The starting design is a 126-residue nanobody directed at a CBS domain-containing protein from Chitinophagaceae.

Target sequence: MVVCIFHDHGSRYVGKIYNDQWMMERGFLDVKTFRDIVNGRANQKLVTVTPGHIVSEAVELMKKHDIEQIPVMQDNELVGSLSESGLFQKIFSNPEIKNAKVSSVIEHAYPVVDFVTPVEKIGNLINKENGAVLAKDEKGEYHIVTKYDVIQSLAK

Starting design: QVQLQESGGGLVMTGGSLRLSCAVSGRTSSIYFVAWFRQAPGKEREFVSGMYPKYDIAYSADSVKDRFTISRDKTKNTVYLQMNSLKPEDTAVYYCAAQEEQSPYSQLSPLAYDYWGQGTQVTVSS

Computed backbone of the complex, before any changes:
């Protein structure tokens, strides 16, 4: 006796195959940029801290917004970053760091590119040490692109 | 143009201290970020410590952050690297580098920097 069970996932798999081929054709013809990622998402406020913030405040902002990295800004200029993993290591070693200023635990700044930078180049800049890339628009406002944003832009 | 010249290197015993200096000349008001890099024999240049002169905000590589401090003297256009508790693995040629404006390269990368000094040798012996 042979029992064959076909699950409802068949239409999903067929759609995936066509989407992959469709995306390959489009990927060969079009170059997406930083601007395309920003324009393709809902309004998104850039969450930042200053060097004068308290570490516990930065941790609360990261928790509130479900983010693992946060830019450090001074006078509307990028001057560093904080990461959840970096802060965890420091706080675990010395819990009093939660009461210290961000300036005492600041990490290097994210790369800054222009809005016409191709997504492929942005992806190459994102790595273990740089979880994001920023760009400044013509009004002087910073926008952020993360690994997640790059992956989402490539998955359409 | 900006020119950088390092000094203060030399031979020191393990546990000792040195202070490196980087004299900055030329269009010094255009400098966005100043950093120290080092290169041990057979290795690539690696970031040590850097600062934003405008804001006096600084950071250092994890391997040296408890022992090395970058600072500057505004009146002398000089950037310093104070190196304490020196270890043999700190033996390297130390370079000063300057970045005029933000870059698509990480500040941890030598590619982000527009100007370099000639380097000064630091040797730590046991």

All structures and binding effects described here are computed, not measured. Residues are numbered sequentially along each chain, without an antibody numbering scheme.

All three of the nanobody's binding loops meet the target. In CDR1, Tyr32 hydrogen-bonds to the backbone of target Leu78. In CDR2, Tyr52, Tyr55 and Ile57 gather around Val79 on a target strand, while Tyr59 rests against His108 in a target loop. In CDR3, Gln102 and Ser103 hydrogen-bond to target Tyr142 and Val112 respectively, and Leu108 lies against target His108 and Glu129.

## Variant 1: Tyr59→Glu

Is Tyr59→Glu in CDR2 a gain-of-affinity substitution?

Result: No, predicted affinity falls sharply. Tyrosine lays its ring against target His108, whereas the glutamate variant cannot be placed reliably on the target. Trading a broad ring for a negative charge probably removes useful packing.

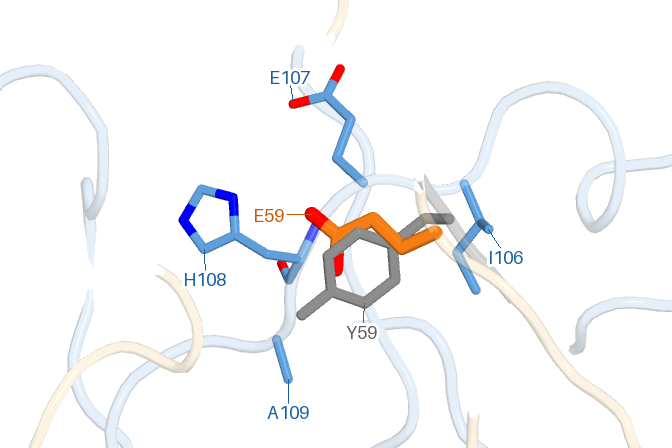
Tyr59→Glu laid onto the earlier design's pose, with the old side chain gray, the new one orange, and target Ile106, Glu107, His108 and Ala109 blue. Here and below, any dashes link polar atoms that lie close in one sampled model; the text goes by what most predictions agree on, which may be fewer bonds.

## Variant 2: Glu100→Val

Would the Glu100→Val variant bind better or worse than the starting design?

Result: Better, by prediction, and Val100 is carried forward. Neither side chain at this CDR3 position keeps a steady hold on the target, although binder Tyr59 gains contact with target Ile106. The benefit may be indirect, perhaps through loop shape or the removal of a charge.

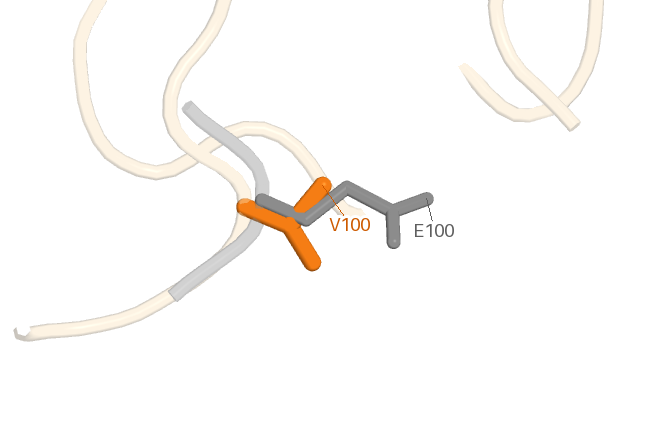
Glu100→Val, with no target residue near enough to draw.

## Variant 3: Gln107→Ile

Is Gln107→Ile in CDR3 neutral as far as binding goes?

Result: No, it is predicted to be very detrimental. In the best design so far, glutamine hydrogen-bonds to the backbone of target Ala109. Isoleucine sits against target His108 instead, and that nonpolar contact apparently cannot replace the bond.

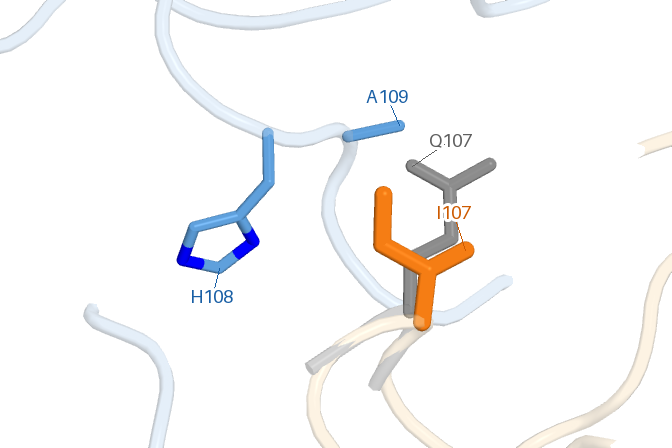
Gln107→Ile beside target His108 and Ala109.

## Variant 4: Leu108→Asn

Would you expect Leu108→Asn in CDR3 to help the binder engage the target?

Result: No, it is expected to hinder engagement. Leucine's packing against target His108 and Glu129 gives way to a hydrogen bond with Glu129, and binder Tyr59 loses contact with target Ile106. Nonpolar bulk seems to be worth more here than the new bond.

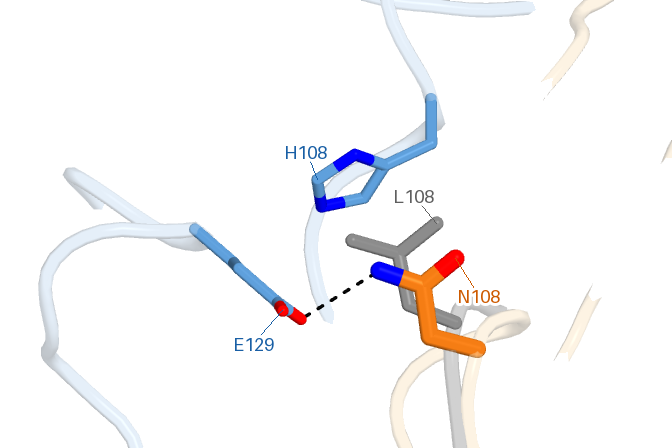
Leu108→Asn beside target His108 and Glu129.

## Variant 5: Gln107→Phe

Does Gln107→Phe raise affinity?

Result: No, computed affinity drops steeply. No dependable binding arrangement emerges for this variant. Phenylalanine's side chain cannot make glutamine's hydrogen bond to the target Ala109 backbone, which may account for the loss.

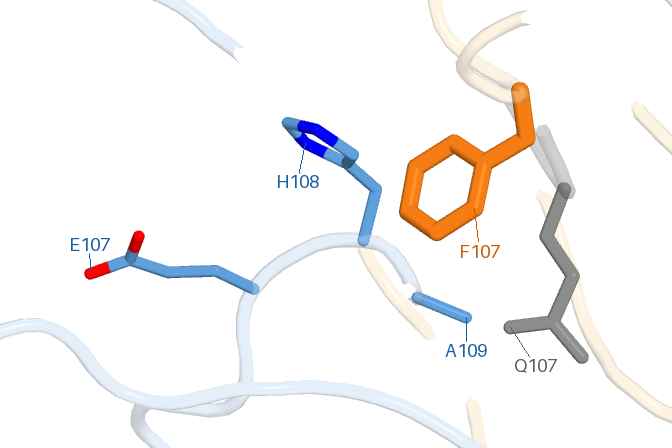
Gln107→Phe with target Glu107, His108 and Ala109.

## Variant 6: Ala58→Thr

Would the Ala58→Thr variant bind better or worse than the best design so far?

Result: Better in the model, so Thr58 joins Val100. Alanine at this CDR2 position only grazes target Ile106, and threonine brushes both Ile106 and target Ser103. Meanwhile, binder Tyr59 gives up its packing against Ile106. These small shifts do not clearly explain the gain.

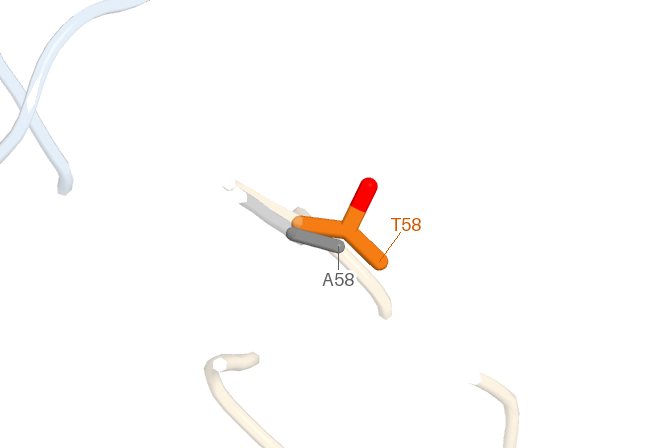
Ala58→Thr, with no target residue close enough to be shown.

## Variant 7: Tyr52→Asp

Is Tyr52→Asp in CDR2 a neutral change?

Result: No, it does great harm to predicted binding. Tyrosine both covers target Val79 and hydrogen-bonds to its backbone, while the aspartate variant has no reliable placement. A short, charged side chain is probably a poor partner for this nonpolar spot.

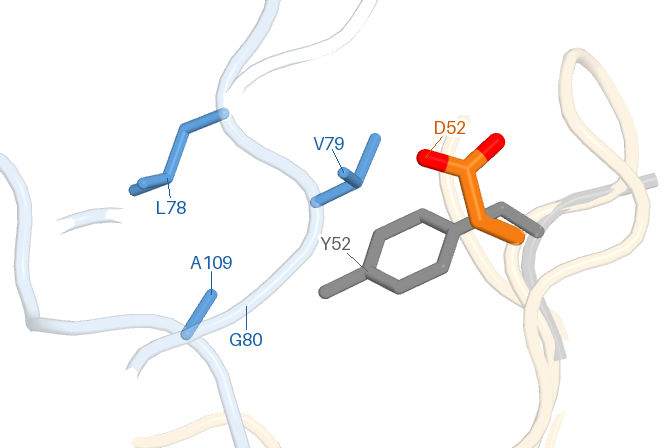
Tyr52→Asp laid onto the earlier design's pose, with target Leu78, Val79, Gly80 and Ala109.

## Variant 8: Gln102→Met

Should Gln102→Met in CDR3 help the binder engage?

Result: No, modelled engagement is about the same, and Gln102 stays. Methionine preserves the packing against target Val112 and Tyr142 but loses the hydrogen bond to Tyr142. This suggests that filling the space matters more than the bond.

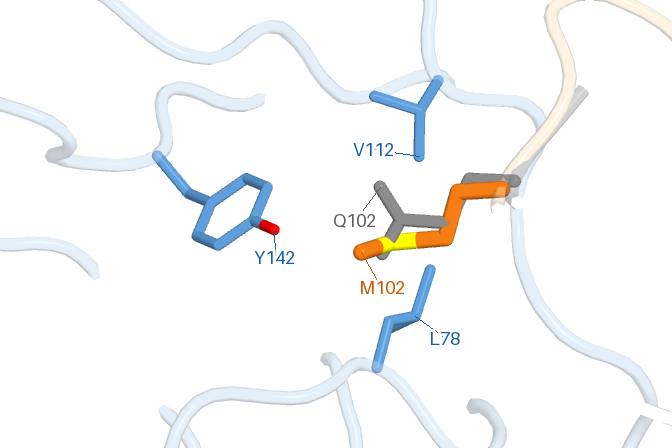
Gln102→Met among target Leu78, Val112 and Tyr142.

## Variant 9: Pro104→Phe

Is Pro104→Phe in CDR3 a gain-of-affinity substitution?

Result: No, it reduces predicted affinity. Proline only skims target Pro111, Val112, Val113 and Leu125. Phenylalanine presses against target Val113, Lys121 and Leu125, but binder Gln102 loses its packing against target Tyr142. Proline's rigidity may support a loop shape that outweighs the added contact.

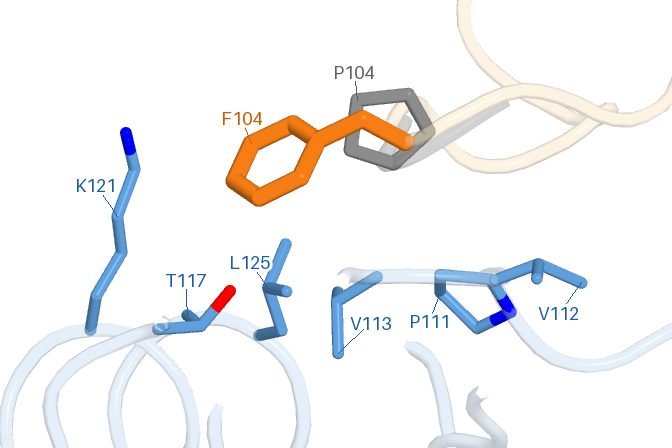
Pro104→Phe near target Pro111, Val112, Val113, Lys121 and Leu125.

## Variant 10: Tyr59→Gln

Would the Tyr59→Gln variant bind the target better or worse than the best design so far?

Result: Worse, by prediction. Tyrosine now lies against both Glu107 and His108 of the target, and glutamine retains only the His108 contact. The slimmer amide probably covers this loop less well than a ring.

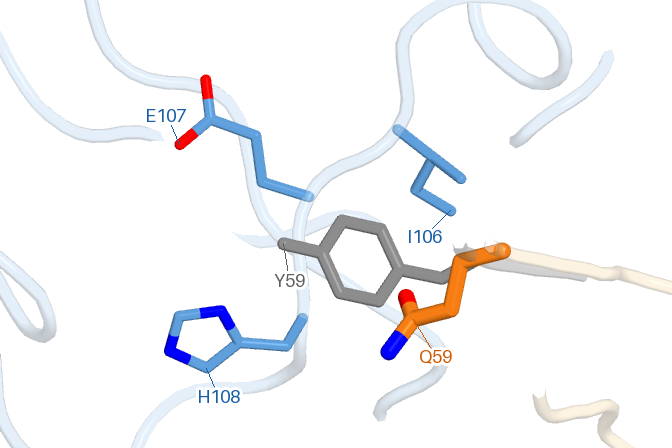
Tyr59→Gln beside target Ile106, Glu107 and His108.

## Variant 11: Tyr59→Arg

Is Tyr59→Arg neutral for binding?

Result: No, its computed effect is strongly detrimental. Arginine still reaches target Glu107 and His108, but binder Leu108 loses its own contact with that histidine. Taken with the glutamate and glutamine variants, this suggests a preference for an uncharged aromatic side chain.

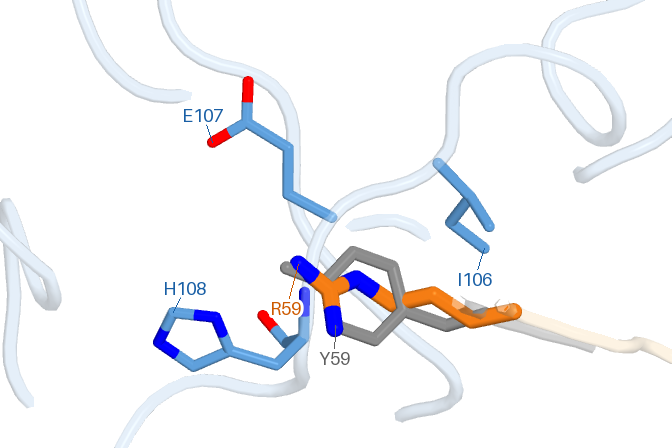
Tyr59→Arg beside target Ile106, Glu107 and His108.

## Variant 12: Gln107→Leu

Would you expect Gln107→Leu to help engagement?

Result: No, it is predicted to hinder engagement severely. Glutamine rests against target Ala109 and bonds to its backbone, whereas leucine scarcely reaches it. Binder Tyr52 also loses its bond to target Val79, and binder Gln102 its packing against target Tyr142. The glutamine's hydrogen bond may help seat the wider interface.

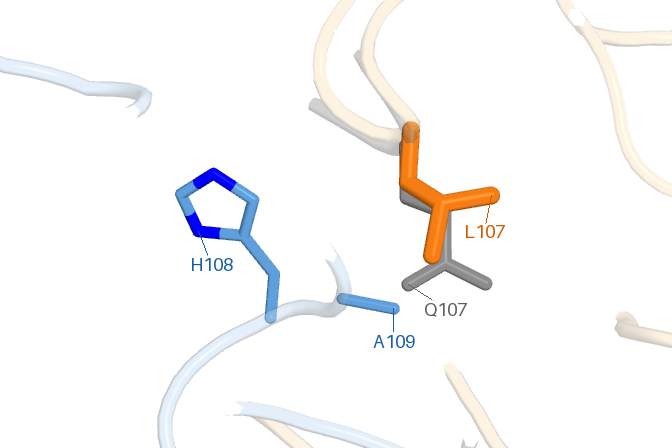
Gln107→Leu with target His108 and Ala109.

## Variant 13: Tyr55→Asp

Does Tyr55→Asp in CDR2 bring a gain in affinity?

Result: No, predicted affinity is far lower. Tyrosine lies across target Gln74, Asp75, Glu77 and Val79, hydrogen-bonding to Glu77 and the Gln74 backbone. With aspartate, the binder's placement becomes uncertain. Lost ring packing and repulsion from the two acidic target residues are both plausible causes.

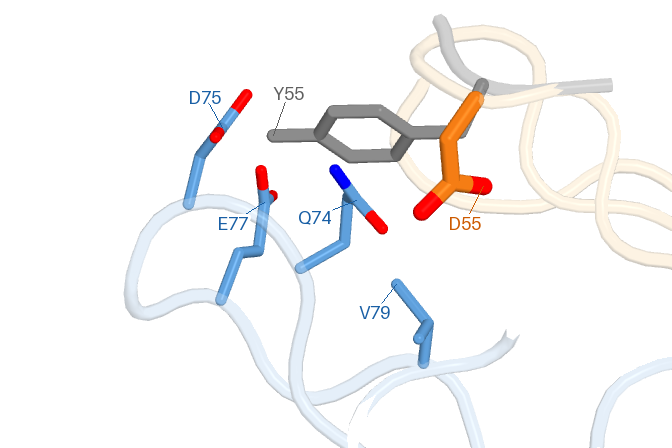
Tyr55→Asp laid onto the earlier design's pose, with target Gln74, Asp75, Glu77 and Val79.

## Variant 14: Tyr55→His

Would the Tyr55→His variant bind better or worse than the best design so far?

Result: Better, as computed, and His55 is kept. Histidine maintains the packing against target Gln74, Asp75 and Val79 and the hydrogen bond to Glu77. It gives up the Gln74 backbone bond and the packing against Glu77. A compact ring that donates hydrogen bonds may suit this acidic patch, though the contacts alone do not explain its advantage over tyrosine.

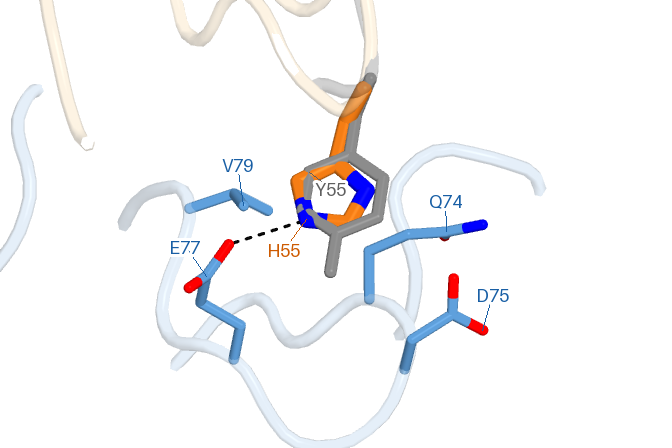
Tyr55→His with target Gln74, Asp75, Glu77 and Val79.

## Variant 15: Gln107→Phe

With Thr58 and His55 now in the binder, is Gln107→Phe a neutral change?

Result: No, it is again predicted to be highly detrimental. Glutamine's packing and backbone bond at target Ala109 give way to a complex with no trustworthy arrangement. The likely need for a hydrogen-bonding side chain persists in this background.

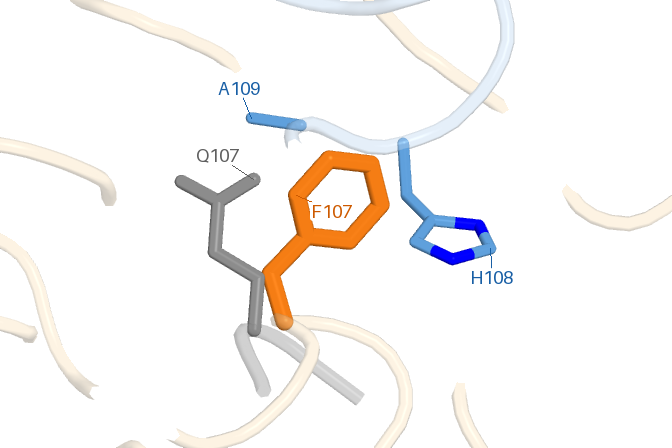
Gln107→Phe beside target His108 and Ala109.

## The resulting design

The best design overall combines Tyr55→His, Ala58→Thr and Glu100→Val. It is predicted to bind far better than the starting design, and its interface is modelled with confidence.

Final sequence: QVQLQESGGGLVMTGGSLRLSCAVSGRTSSIYFVAWFRQAPGKEREFVSGMYPKHDITYSADSVKDRFTISRDKTKNTVYLQMNSLKPEDTAVYYCAAQVEQSPYSQLSPLAYDYWGQGTQVTVSS

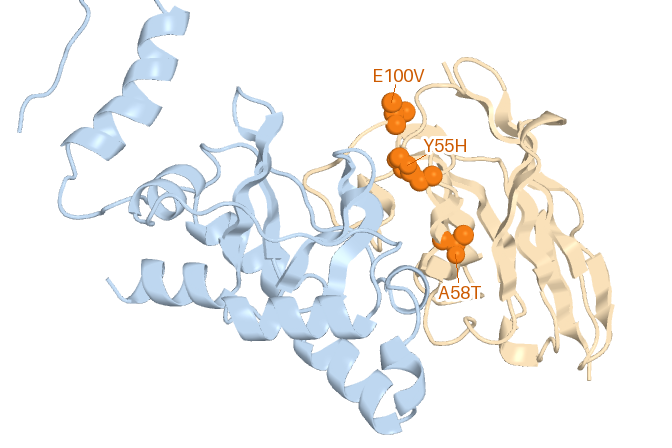
The whole final complex, with the target pale blue, the binder pale orange, and the substituted side chains His55, Thr58 and Val100 as orange spheres.

## What this target wants from a binder

Along the target stretch from Gln74 to Val79, the predictions favor rings that can also hydrogen-bond: binder Tyr52 over Val79, and binder His55 by the acidic Asp75 and Glu77. Along the target loop from Glu107 to Ala109, they favor a binder with an aromatic Tyr59, a nonpolar Leu108 and a Gln107 that bonds to the target backbone.

Binder Tyr32 and Ser103 add bonds to the target backbone, and binder Ser106 bonds to target Glu129, though none is tested by substitution. Binder position 102 accepts glutamine or methionine. Thr58 and Val100 are favored despite little or no direct contact.

The predictions argue against aspartate at binder positions 52 and 55, a charge or an amide in place of Tyr59, nonpolar replacements for Gln107, asparagine at 108, and phenylalanine in place of Pro104.